User: A tryptophan sits amid the binding site on this target, an EF-hand domain-containing protein from Malvales. How does the starting minibinder meet it?

Target: MTIKSCPVQPQAWSKQQLRKLFLDCDGDGDGLLTKEEIKKAFRNLGAVIPGYRAWEGLKRADANKDGCVSHDELDALIDYADKLQYTSGTNY

Starting binder: MKNNNEEAIKIIIIIFDIKIDRMIDEYEERLERIRRREREGGDDGDGDITVEELQREMERELERAIQEFEAILAAFRRS

Expert: Every structure and outcome here is a computed prediction, untested by experiment. The tryptophan is W55, touched by I24 on the binder's first helix and M58, E59 and L62 on its second. Binder I13, I20, I66 and F69 cover target V48, I49 and Y52, while binder D21 and D25 pair with target K39 and K35.

User: Where does a mutant with K to N at position 10, I to V at 66 and F to Y at 69 stand?

Expert: Binder K10 has no lasting contact, I66 touches target Y52, and F69 touches target V48 and I49. Predicted binding is about level, so the start remains the running best. V66 adds target I49, but Y69 and binder I13 lose V48, perhaps an even trade.

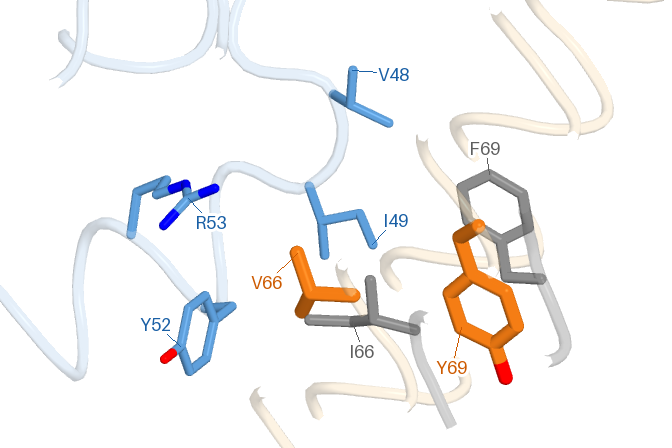
I to V at 66 and F to Y at 69 near target V48, I49 and Y52, with old side chains gray, new ones orange and target residues blue. Throughout, dashed lines are the polar contacts of just the one model drawn; only those that persist from model to model count as bonds in the text.

User: Should I expect L to W at position 62 to boost binding?

Expert: L62 rests against target Y52 and W55. Expect a steep decline. No reliable bound arrangement emerges; tryptophan is probably too bulky beside those rings.

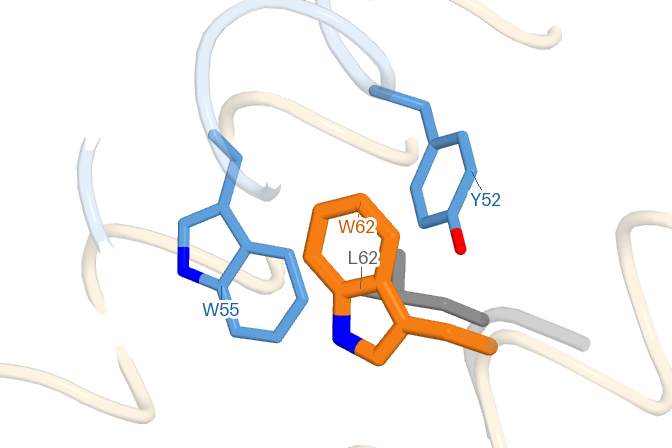
L to W at 62, with target Y52 and W55.

User: Would I to F at position 66 disrupt binding?

Expert: I66 touches only target Y52. The edit enhances predicted binding and is kept. F66 also reaches target I49, so its ring likely covers more of this hydrophobic patch.

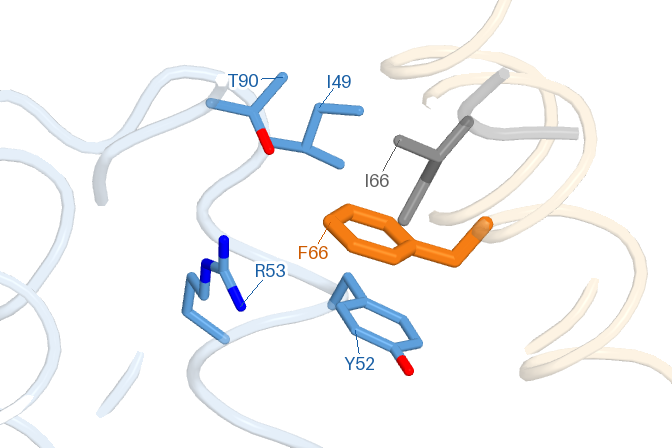
I to F at 66, with target I49, Y52 and R53.

User: Good or bad for binding: E to K at position 28?

Expert: E28, on the first helix, forms a salt bridge with target K35. The prediction is very bad, with no dependable placement of the binder. Attraction has presumably become repulsion between lysines.

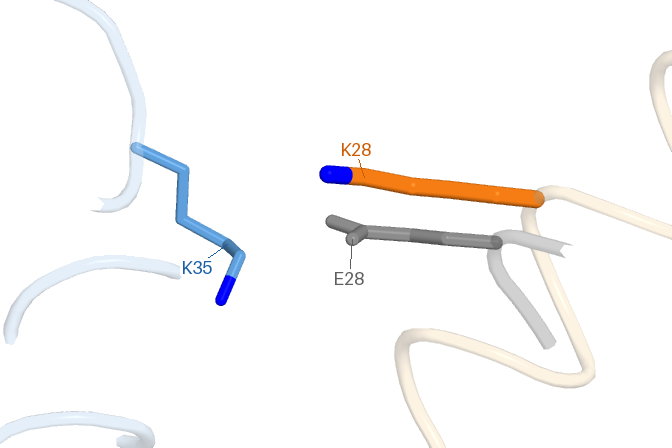
E to K at 28, with target K35.

User: How does I to L at position 20, with E to R at 59 and L to M at 62, compare?

Expert: I20 touches target I49 and Y52, E59 lies against target W55 and K59, and L62 also meets W55. This mutant is predicted far behind the running best, its placement uncertain. Arginine may repel target K59, but no edit can be singled out.

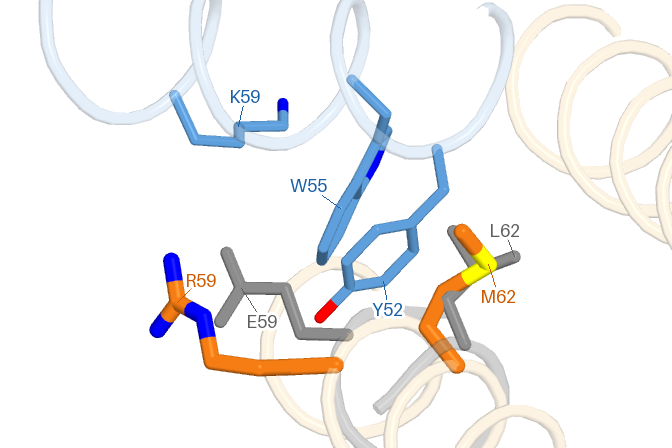
E to R at 59 and L to M at 62, with target Y52, W55 and K59.

User: Is F to Y at position 16 likely to boost binding?

Expert: F16, on the first helix, only grazes target I49. Yes, a boost is predicted, and Y16 carries forward. It still just brushes I49, while binder F66 gains target R53. The benefit may be indirect, since the tyrosine's own contacts don't explain it.

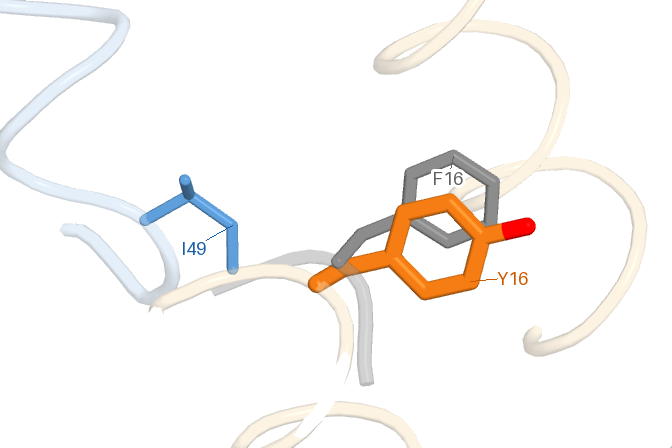
F to Y at 16, with target I49.

User: Would L to F at position 62 disrupt binding?

Expert: L62 sits against target Y52 and W55. Yes, predicted binding is badly disrupted. F62 touches both rings, but binder D25 loses its bridge to target K35. As with tryptophan, the extra bulk may keep the binder from seating well.

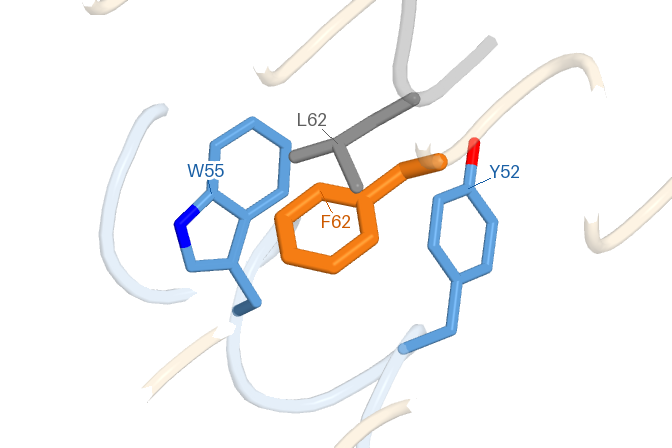
L to F at 62, with target Y52 and W55.

User: Good or bad: I to L at position 24, F to A at 66 and R to F at 77?

Expert: I24 touches target W55, F66 covers target I49, Y52 and R53, and R77 skims target Y92. Very bad, by prediction, with no trustworthy complex. Losing the F66 ring is a plausible cause, though it isn't tested alone.

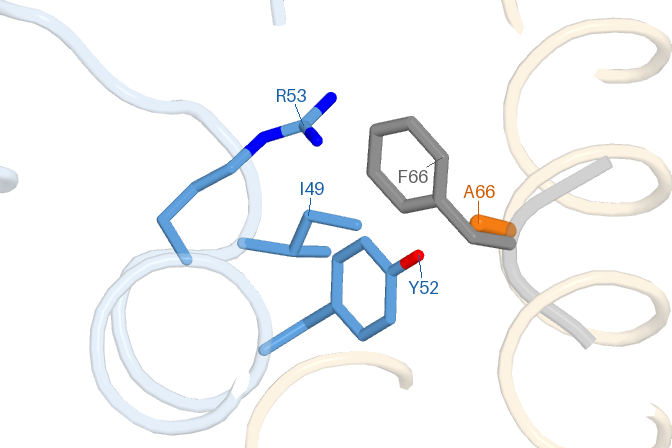
F to A at 66, with target I49, Y52 and R53.

User: Where does E to R at position 63 stand?

Expert: E63, on the second helix, sits near the similarly negative target E56. The mutant is modelled about level with the running best and isn't kept. R63 bridges to E56 but approaches positive target K59, which may cancel the gain.

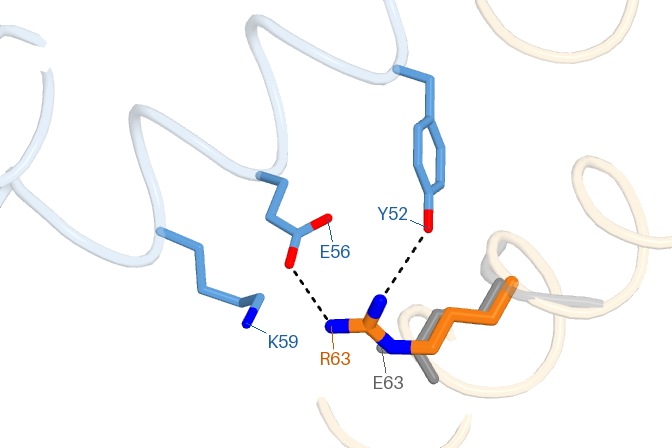
E to R at 63, with target Y52, E56 and K59.

User: Should I expect a boost from I to T at positions 12 and 13, plus G to A at 41?

Expert: I13 touches target V48; I12 and the loop residue G41 have no stable contact. No, expect little change, so none is kept. T13 still meets V48 and the others stay unengaged, suggesting tolerant positions.

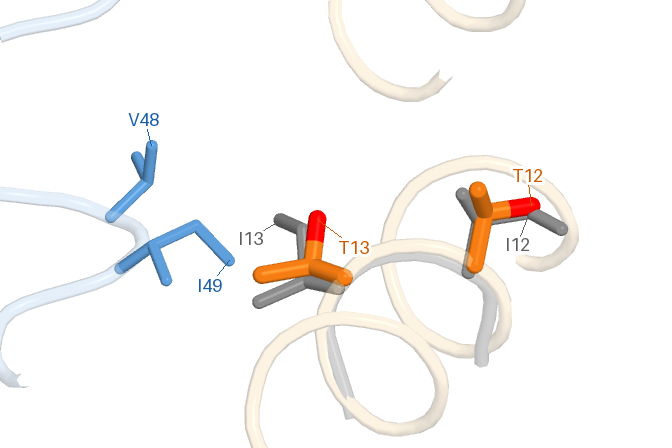
I to T at 12 and 13, with target V48 and I49.

User: Would F to W at position 69 disrupt binding?

Expert: F69 lies on V48 and I49 in a target loop. Yes, predicted binding weakens. W69 keeps both partners, so the contacts give no explanation; the larger ring may fit less comfortably.

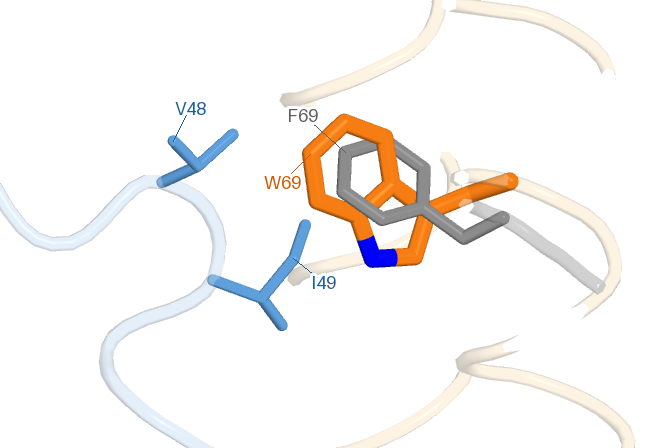
F to W at 69, with target V48 and I49.

User: Good or bad: I to Y at position 24?

Expert: I24 leans on target W55. Bad, in the prediction. Y24 keeps W55 and presses on target K35, which gains a bridge to binder D21 but loses one to binder E28. The ring may push that lysine away from a useful partner.

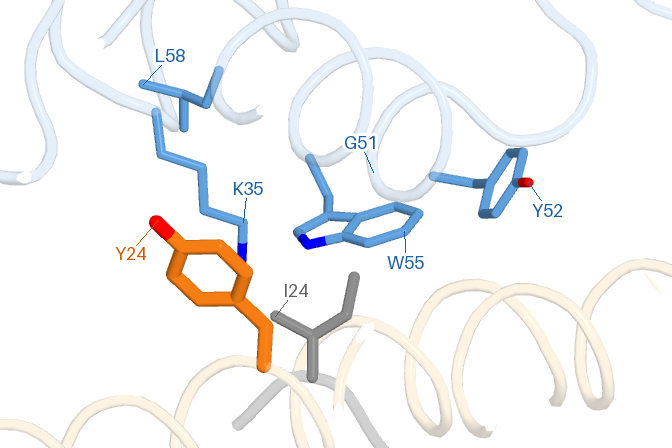
I to Y at 24, with target K35, G51, Y52 and W55.

User: How does D to E at position 25 compare with the running best?

Expert: D25 pairs with target K35. Predicted binding is about level, and D25 stays. E25 holds no lasting contact, so this bridge seems dispensable, perhaps because binder E28 also pairs with K35.

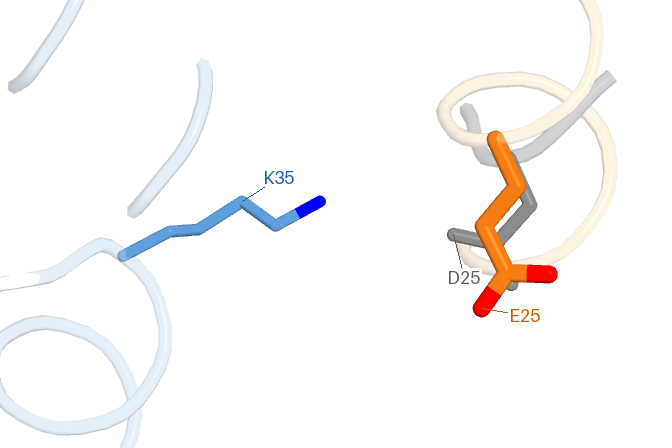
D to E at 25, with target K35.

User: Should I expect a boost from I to N at position 24, E to R at 63 and F to Y at 69?

Expert: I24 touches target W55, E63 is near target E56, and F69 covers target V48 and I49. No, expect about the same, leaving the running best unchanged. N24 hydrogen-bonds to target K35 and the G51 backbone. R63 hydrogen-bonds to target Y52, lies on W55 and bridges to E56, though still near K59. Possibly offsetting this, Y69 loses V48 and binder D25 loses K35.

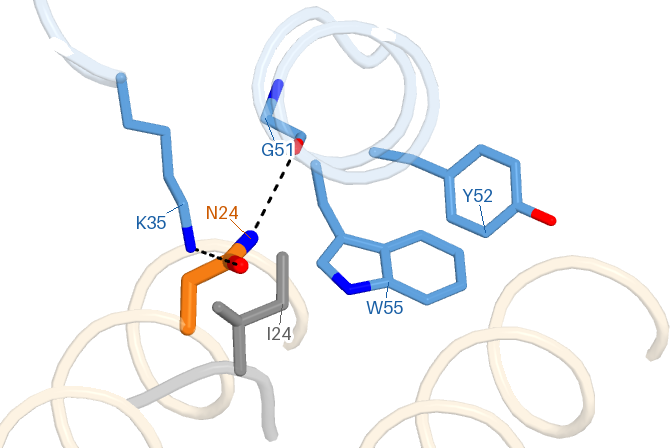
I to N at 24, with target K35, G51 and W55.

User: Would I to N at position 24, E to D at 28 and E to R at 63 disrupt binding?

Expert: I24 meets target W55, E28 pairs with target K35, and E63 faces target E56. No, predicted binding improves, and all three edits carry forward. N24 and R63 make the contacts just described, D28 holds K35 as binder D25 lets go, and binder I20 gains target G51. Unlike the previous mutant, this one has D28 and retains F69; either could account for the difference.

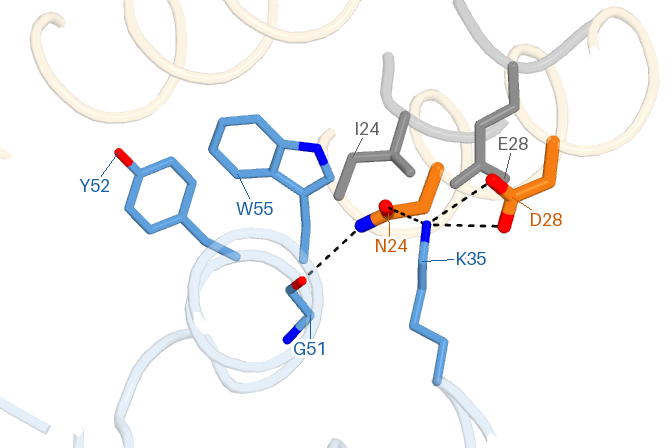
I to N at 24 and E to D at 28, with target K35, G51 and W55.

User: Good or bad: E to A at position 59?

Expert: Binder E59 lies against target W55 and forms a salt bridge with target K59. The predicted effect is bad. A59 retains only W55, and binder R63 loses W55 and target E56. The glutamate may both balance the lysine's charge and steady the arginine one helical turn away.

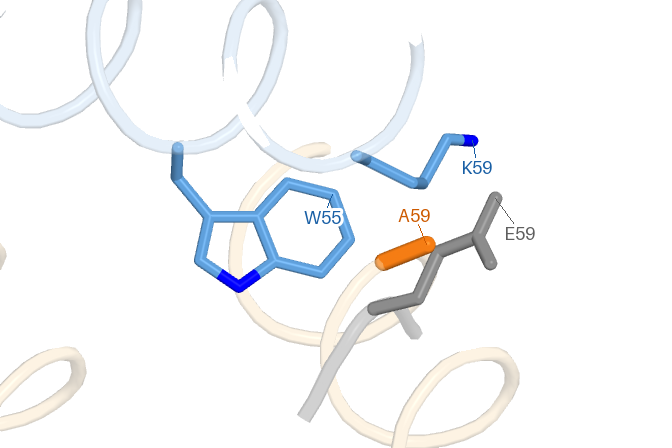
E to A at 59, with target W55 and K59.

User: Where does E to R at position 32, with E to D at 52 and E to A at 59, stand?

Expert: Binder E32 and E52 lack stable contacts, while E59 holds target W55 and K59. It is predicted behind the running best. D52 bridges to target K65, binder N24 meets W55 and binder Q55 meets K59. However, the bridge to K59 is gone, and binder R63 loses target Y52 and W55. The gains apparently cannot make up for the alanine, which is unfavorable alone.

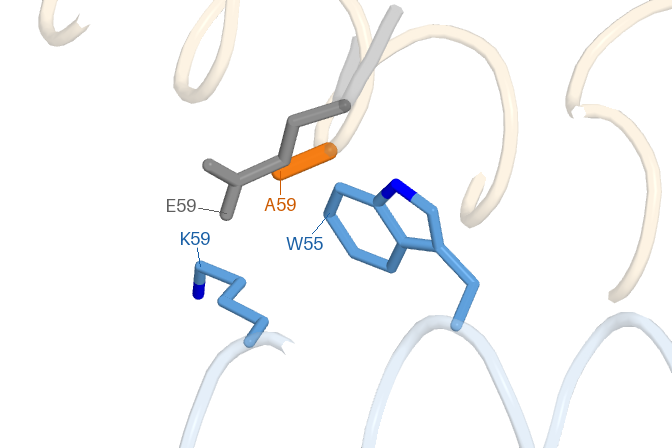
E to A at 59 in this mutant, with target W55 and K59.

User: Should I expect a boost from N to P at position 24, R to I at 63 and F to M at 66?

Expert: N24 bonds to target K35 and G51, R63 engages target Y52, W55 and E56, and F66 covers target I49, Y52 and R53. No, expect a large decline. P24 and I63 hardly reach the target, M66 loses R53, and the bridge from binder D28 to K35 breaks. Proline may also distort the first helix, but the effects can't be separated.

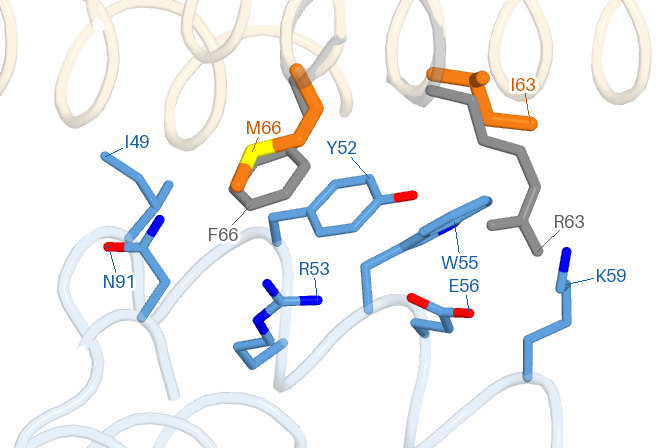
F to M at 66 and R to I at 63, with target I49, Y52, R53, W55 and E56.

User: Would L to K at position 62, F to D at 66 and E to M at 70 disrupt binding?

Expert: L62 and F66 together cover target I49, Y52, R53 and W55; E70 has no consistent partner. Yes, severe disruption is predicted, with no convincing bound arrangement. Burying charges against this largely hydrophobic surface is the likely cost, though the edits come together.

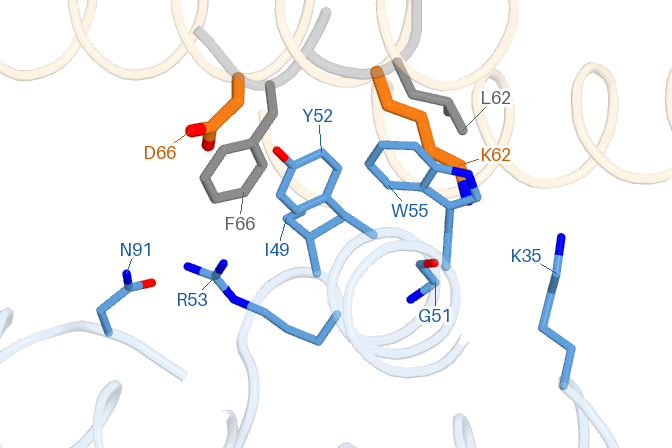
F to D at 66 and L to K at 62, laid onto the earlier design's pose near target I49, Y52, R53 and W55.

User: Which design is best overall, and what does this target want?

Expert: The best carries Y16, N24, D28, R63 and F66. It is predicted to bind far better than the start, with a confidently modelled interface.

Its sequence: MKNNNEEAIKIIIIIYDIKIDRMNDEYDERLERIRRREREGGDDGDGDITVEELQREMERELRRAFQEFEAILAAFRRS

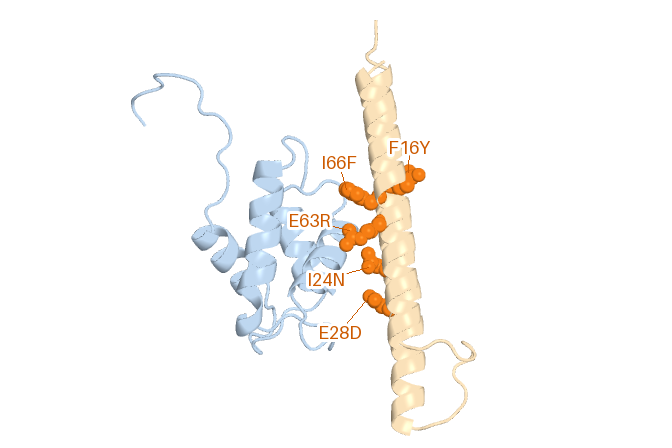
The whole final complex, target pale blue and binder pale orange, with side chains that differ from the start as orange spheres.

The predictions favor hydrophobic side chains of well-matched size over target V48, I49, Y52 and W55. The binder supplies I20 and M58, leucine at 62, and phenylalanines at 66 and 69. At the edge, tyrosine is favored at 16 for unclear reasons, and position 13 tolerates threonine.

Around that core, they favor complementary polar groups: acids at binder 28 and 59 for target K35 and K59, alongside binder D21 facing target K39. Binder N24 reaches target K35 and G51, and binder R63 spans target Y52, W55 and E56, though their benefit appears only in combination with binder D28 and F69.

They argue against aromatic rings at binder 62, tyrosine at 24, tryptophan at 69, reversing the charge at 28 and removing the acid at 59. Less certainly, since these come with other edits, they disfavor proline at 24, alanine at 66, and charges at 62 and 66.